Mutations in a minibinder against a DUF4388 domain-containing protein

The target was a DUF4388 domain-containing protein from unclassified Diapherotrites.

Target sequence: MQLVEGRVVEQGMSLAEHDFSDRMIELIKTKFSGYVNLTIQGFDGLEEGTLIFREGKIIASGYEYLKYGISVNGNSAIAQTFNSAAAENGVFDIISFRPTDAELTIAVNPKIRLNVDVSAGDIKKLTKTKFNPAYARKVLSMVMKSSSHRGEIMKKLGLGEMG

Starting binder, the first reference: MSFKEKRKELIDELQDLGPKAAAFGKDAVELMRVISKALAIVRFKIGPKLENAEDDDDLDEEEKEEIKELLKEAKKLVKEIKKKLKKLEKKAN

Backbone model:
């Protein structure tokens, strides 16, 4: 995903010290334009979720499984980002840019566009209380069908010694 | 080694440091902050500059210098992560 450069508002905000959903609601209510990038150590490696804001609406999301270079976009990505916000250890950054920079980001990455913009009232529905590794397991299962990673993934899932 | 290959090596190195950092639970917060900072340079500052280049020869000298400076900054952060991790490992013993 290509992001338009912006101004750092916050860097390295800990999930242990800050309520992610409350902070997203605050950004919505203040008509924020910019992006939030969440980094966690997931089930099998580093994962990053990104939320794009335009004038207090979340309009796009991308999510990446960095170990395998697998990208998820749009509605599935925002769901996975809020799932990861329930992780025990993670940090997020808040970067401001202009509303037109949000539109440019989508123009360069059209697949990240949400079907419907997300407002403050929608955050409750997205919020998770417990991190669910099922998303990561599904991605690992898909990557295991590729010969380039099969052996390593089988070991991670406990299958390599049986096979 | 090309800029794309150097970028990939840094991502792979950060990927290897992730599980080691997570092993320290809440003591890993500062490690995760530096990991996230390094990933932002590599993914969001270097990545876009390489998107339309097939190889390093497609870049002008100004672009090459910018990427070299960003790679140097990211490598410094990786070194910092390794130092912090080693310190946590000694404290745990």
């Amino acid at each position: 995903m290509q992001l338009v450069e912006g101004r750092v508002v916050e860097q390295g905000m800990s999930l242990a010290e800050h309520d992610f959903s409350d902070r997203m609601i605050e950004l919505i209510k203040t008509k924020f334009s910019g992006y939030v990038n969440l980094t966690i150590q997931g089930f099998d490696g580093l994962e990053e979720g990104t939320l794009i804001f335009r004038e207090g609406k979340i309009i796009a999301s991308g999510y990446e499984y960095l170990k395998y270079g697998i990208s998820v976009n749009g509605n599935s990505a925002i769901a996975q980002t809020f799932n990861s916000a329930a992780a025990e250890n993670g940090v997020f950054d808040i970067i401001s840019f202009r509303p037109t920079d949000a539109e440019l980001t989508i123009a360069v990455n059209p697949k990240i566009r949400l079907n419907v913009d997300v407002s403050a009232g929608d955050i409750k529905k997205l919020t998770k209380t417990k991190f669910n590794p099922a998303y990561a397991r599904k991605v690992l299962s898909m990557v295991m069908k590729s010969s380039s990673h099969r052996g390593e993934i089988m070991k991670k899932l406990g299958l390599g010694e049986m096979g | 080694m090309s800029f794309k290959e150097k970028r990939k090596e840094l991502i792979d190195e950060l990927q290897d440091l992730g599980p080691k950092a997570a092993a320290f639970g809440k003591d890993a917060v500062e490690l995760m902050r530096v990991i996230s900072k390094a990933l932002a340079i590599v993914r969001f500052k270097i990545g876009p500059k390489l998107e339309n280049a097939e190889d390093d020869d497609d870049l002008d000298e100004e672009e090459k210098e910018e990427i070299k400076e960003l790679l140097k900054e990211a490598k410094k952060l990786v070194k910092e992560i390794k130092k912090k991790l080693k310190k946590l490992e000694k404290k745990a013993n």

All structures and outcomes were computed from models of the interface, not measured.

1. The first design combined S36T and K45S in the binder's second helix. S36 had rested against target T39 and hydrogen-bonded to D93, while K45 only grazed E5. The complex was predicted to form far less readily, and both mutations were dropped. T36 touched target V91 instead, and binder I35, L39 and R43 each lost a contact. Threonine's extra methyl group may have disturbed a close fit.

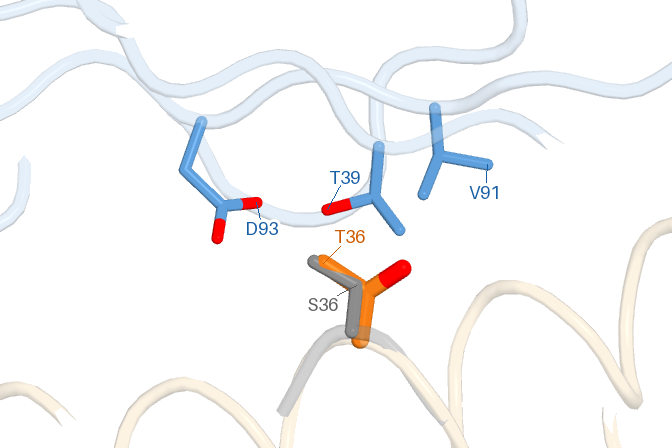
Binder S36T near target T39, V91 and D93, with the old side chain gray, the new one orange and target residues blue. The close-ups each come from a single predicted structure, whose polar contacts are dashed; only those that persist from model to model count as bonds in the text.

2. Next came Q15N, M32Y and I46V. Q15, in the first helix, had hydrogen-bonded to the backbone of target L46; M32 had lain against T39, I40 and V91; I46 had no lasting contact. The mutations made a better predicted binder, which became the reference. N15 bonded to the backbone of target L66, Y32 met Q41, N89 and V91, and binder S36 switched its hydrogen bond from D93 to Q11. Tyrosine plausibly suited this mixed polar and nonpolar patch, though its contribution was not isolated.

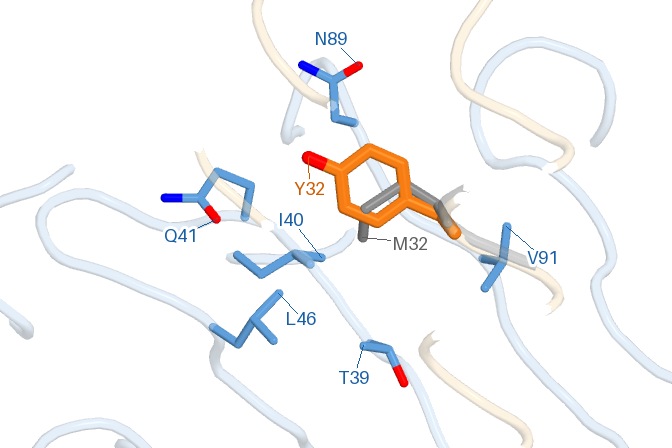
Binder M32Y near target T39, Q41, N89 and V91.

3. L14E, Y32Q and K45R replaced the ring spanning target Q41, N89 and V91, plus two residues that brushed L46 and E5. The result was likely a far poorer binder than the reference. No reliable binding arrangement emerged, so the loss of the ring was only one possible cause.

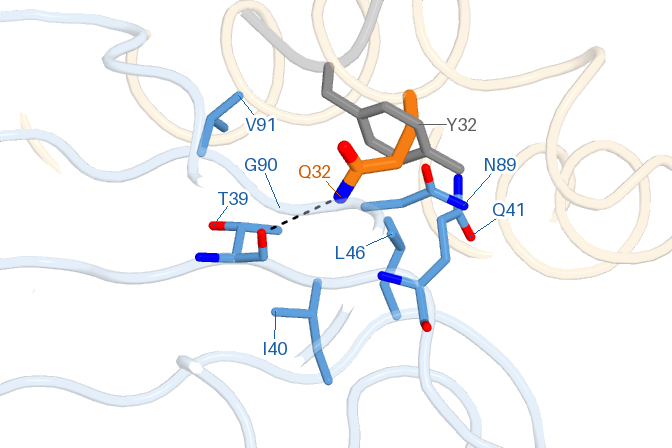
Binder Y32Q near target Q41, N89 and V91.

4. A22S and Y32T altered two binder residues that leaned on target Q41. Swapping them in was expected to leave the binder much weaker. S22 still reached Q41, but T32 retained only V91, and neighboring hydrogen bonds rearranged. Threonine was probably too short to cover the tyrosine's patch.

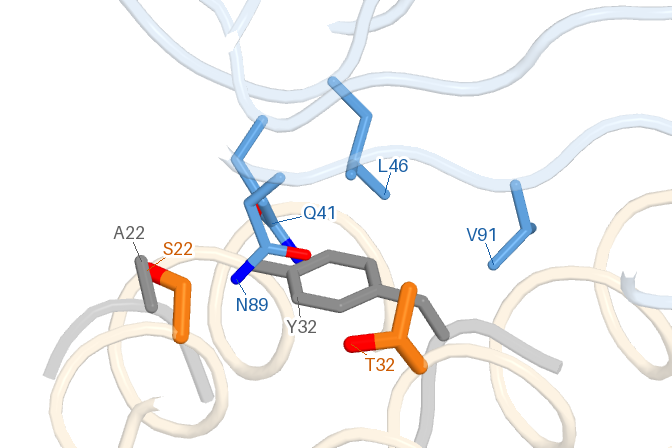
Binder Y32T and A22S near target Q41, N89 and V91.

5. G18V and A74L enlarged two small binder residues. G18 had skimmed target Q41 and L46, while A74, in the third helix, made no regular contact. The complex was predicted to form much less readily, and its geometry was uncertain. Valine may have crowded the interface, or leucine the binder's own fold.

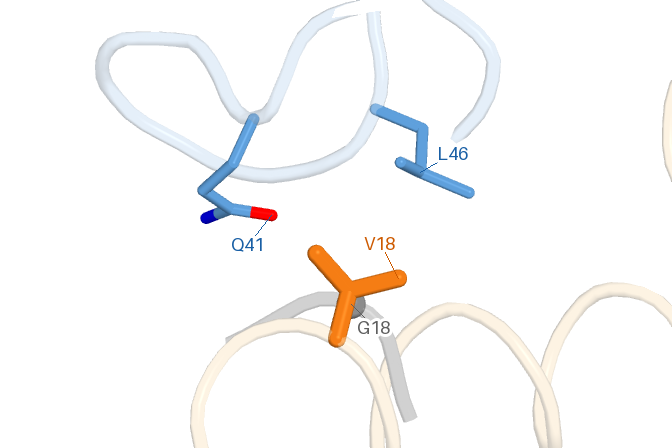
Binder G18V near target Q41 and L46.

6. G25L and F44D changed a loop glycine at the fringe of target N89 and a phenylalanine lying against L3 and N37. Relative to the reference, they made a far poorer predicted binder, with no dependable placement. Aspartate would be an unlikely substitute for a ring beside leucine, and the loop may have needed glycine's flexibility.

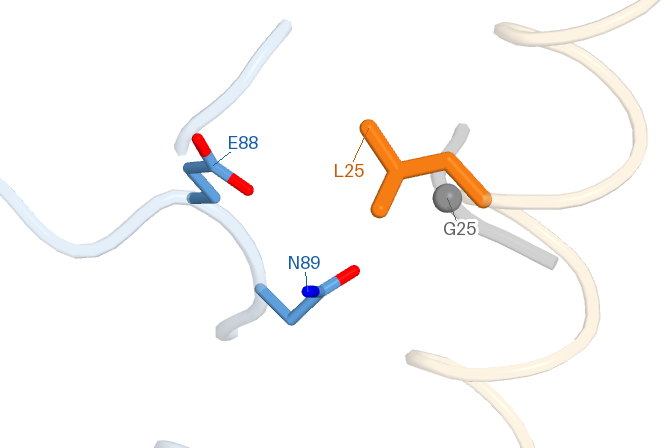
Binder G25L, overlaid on the reference complex, near target E88 and N89.

7. I11L, L14T and K37L involved two binder residues in slight contact with target L66 and L46, and a lysine resting on Q11. This design was likely on par with the reference, which was retained. L37 still lay against Q11 and T14 still grazed L46, although L11 drew away and binder N15 lost K67. The lysine's hydrocarbon stem apparently mattered more than its charge.

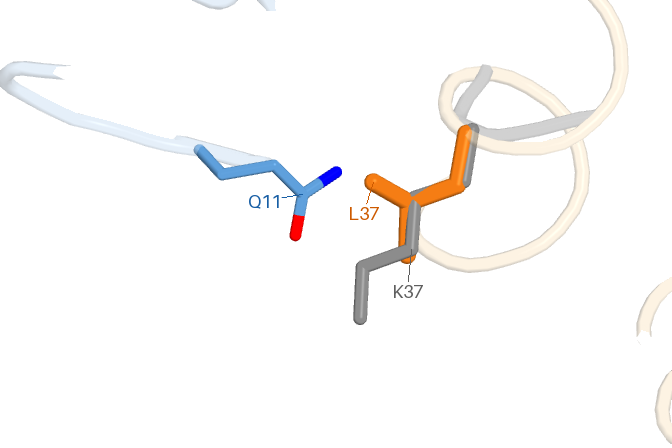
Binder K37L beside target Q11.

8. N15W and S36W replaced the binder's hydrogen-bond partners for the target's L66 backbone and Q11. Swapping in the tryptophans was predicted to leave a much weaker binder. It could not be placed with confidence, perhaps because one or both sites lacked room for a large ring.

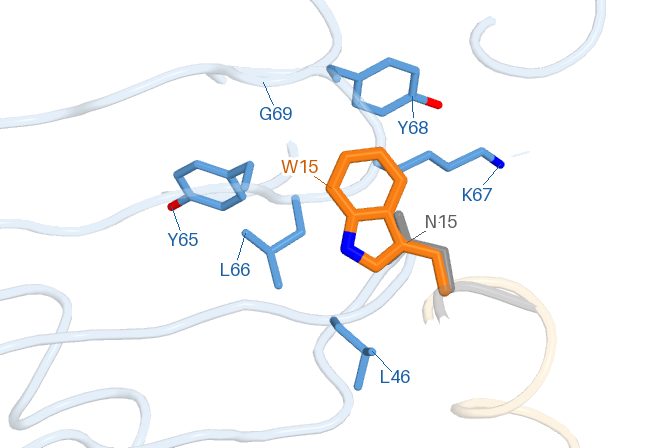
Binder N15W, overlaid on the reference complex, near target L46, L66 and K67.

9. R33Q was paired with S36Y. R33 had formed a salt bridge with target E17 and hydrogen-bonded to the G12 backbone, while S36 had bonded to Q11. The modelled complex formed far less readily and had no well-defined arrangement. Shortening the arginine and crowding the serine's site were both plausible causes.

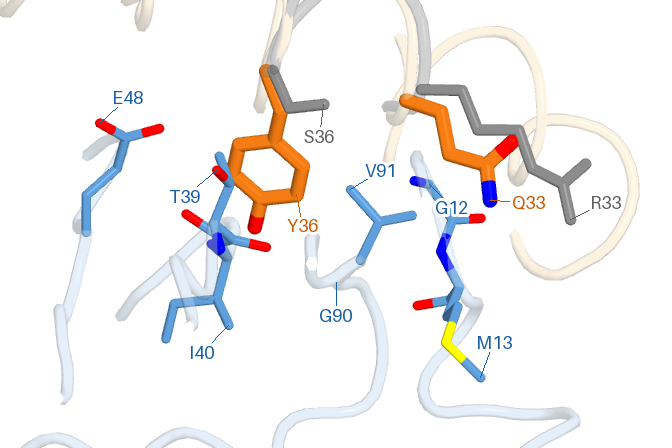
Binder S36Y and R33Q, overlaid on the reference complex, near target G12, T39 and V91.

10. V29H, K37S and F44V all fell in the second helix, where V29 had touched target S14, K37 had touched Q11, and F44 both L3 and N37. Relative to the reference, the predicted binder was much poorer. H29 and S37 gained hydrogen bonds to S14 and Q11, but V44 kept only L3, and binder R33 and S36 lost their bonds to Q11. The new polar contacts seemingly could not repay the lost packing and bonds.

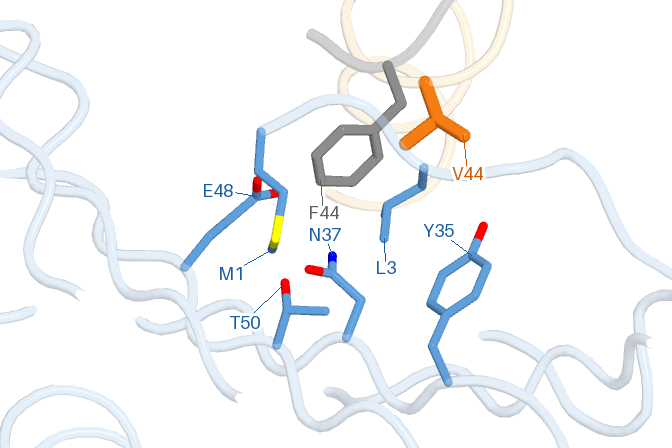
Binder F44V near target L3 and N37.

11. N15Y, A22N and L39H changed the binder's contacts with target L66 and K67, with Q41, and with E48 and L66, respectively. The product was likely a far poorer binder than the reference. No trustworthy complex was obtained, although another large ring at position 15 was consistent with crowding there.

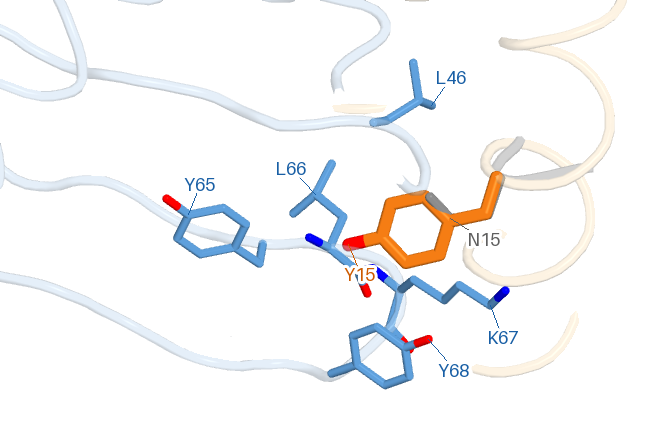
Binder N15Y, overlaid on the reference complex, near target L46, L66 and K67.

12. L14S, S36R and F44E replaced a marginal contact with target L46, the hydrogen bond to Q11, and the ring against L3 and N37. Swapping them in was expected to weaken binding greatly. R36 formed salt bridges with target E48 and D93, but the binder shifted, N15 lost L66, and E44 lay near the like charge of target E64. Repulsion and displacement probably outweighed the new ion pairs.

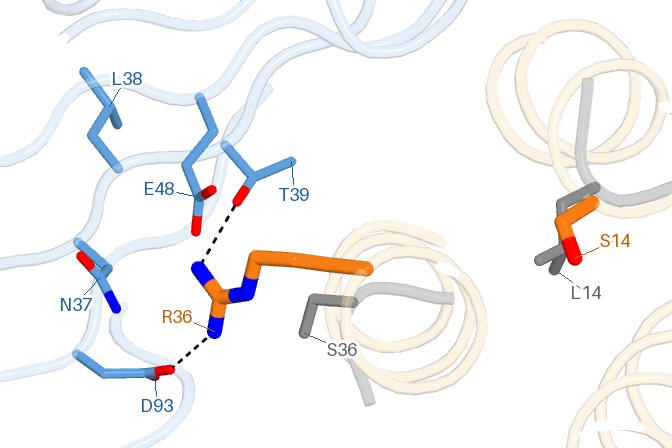
Binder S36R and L14S, with the reference overlaid on the new arrangement, near target T39, E48 and D93.

13. N15S, R33A and K37Y altered binder residues that had engaged target L66 and K67, G12 and E17, and Q11, respectively. The complex was predicted to form much less readily, and its structure remained unresolved. Serine and alanine may have been too short to reach the target's backbone.

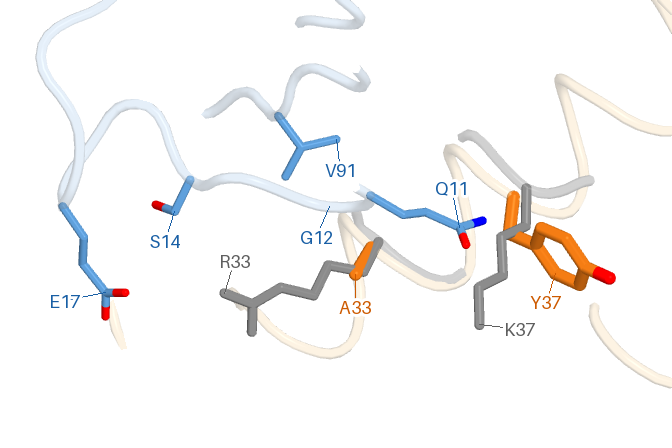
Binder R33A and K37Y near target Q11, G12 and E17.

14. P19A and V42L changed a first-helix proline resting on target Q41 and a second-helix valine without a persistent contact. They made a better predicted binder than the reference and were carried forward. The backbone of A19 hydrogen-bonded to Q41 and binder N15 bonded to the L46 backbone, although A22 lost Q41 and R33 lost its salt bridge to E17. Alanine has the backbone NH that proline lacks and favors helices, either of which could have helped, as could L42 within the binder.

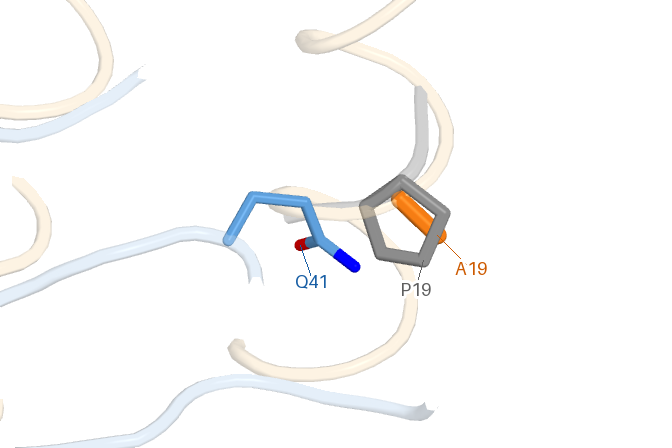
Binder P19A beside target Q41.

15. L39I and K45L replaced a leucine lying against target E48 and L66 and a lysine that scarcely reached E5. The design was likely a poorer binder than the new reference and was set aside. I39 kept only L66, while binder R43 lost its packing against E48 and its salt bridge with E64. Isoleucine's earlier branching may have unsettled this cluster.

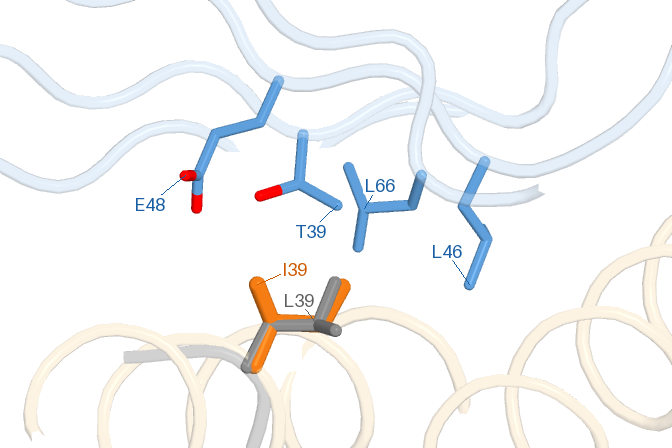
Binder L39I near target L46, E48 and L66.

The best design was number 14, carrying Q15N, P19A, M32Y, V42L and I46V. It was predicted to bind far better than the starting binder, with a confidently modelled interface.

Final binder: MSFKEKRKELIDELNDLGAKAAAFGKDAVELYRVISKALAILRFKVGPKLENAEDDDDLDEEEKEEIKELLKEAKKLVKEIKKKLKKLEKKAN

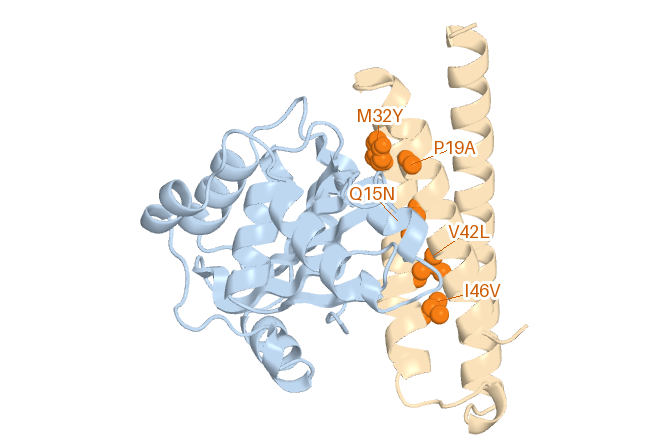
The final complex, with the target pale blue, the binder pale orange and the mutated side chains as orange spheres.

Because mutations came in groups, the preference at each position remained an inference. In the binder's first helix, the predictions favored a modest amide at 15 to reach the backbone of target L46, glycine at 18, and alanine at 19 with its backbone bonded to Q41. In the second, they favored tyrosine at 32 across target Q41, N89 and V91, arginine at 33 reaching G12, and a small serine at 36 bonded to Q11. Further along, they favored leucine at 39 against target E48 and L66, arginine at 43 paired with E48 and E64, and phenylalanine at 44 on L3 and N37. They disfavored designs with large rings at 15, anything bigger than serine at 36, smaller residues at 32 or 33, or a small or acidic residue at 44.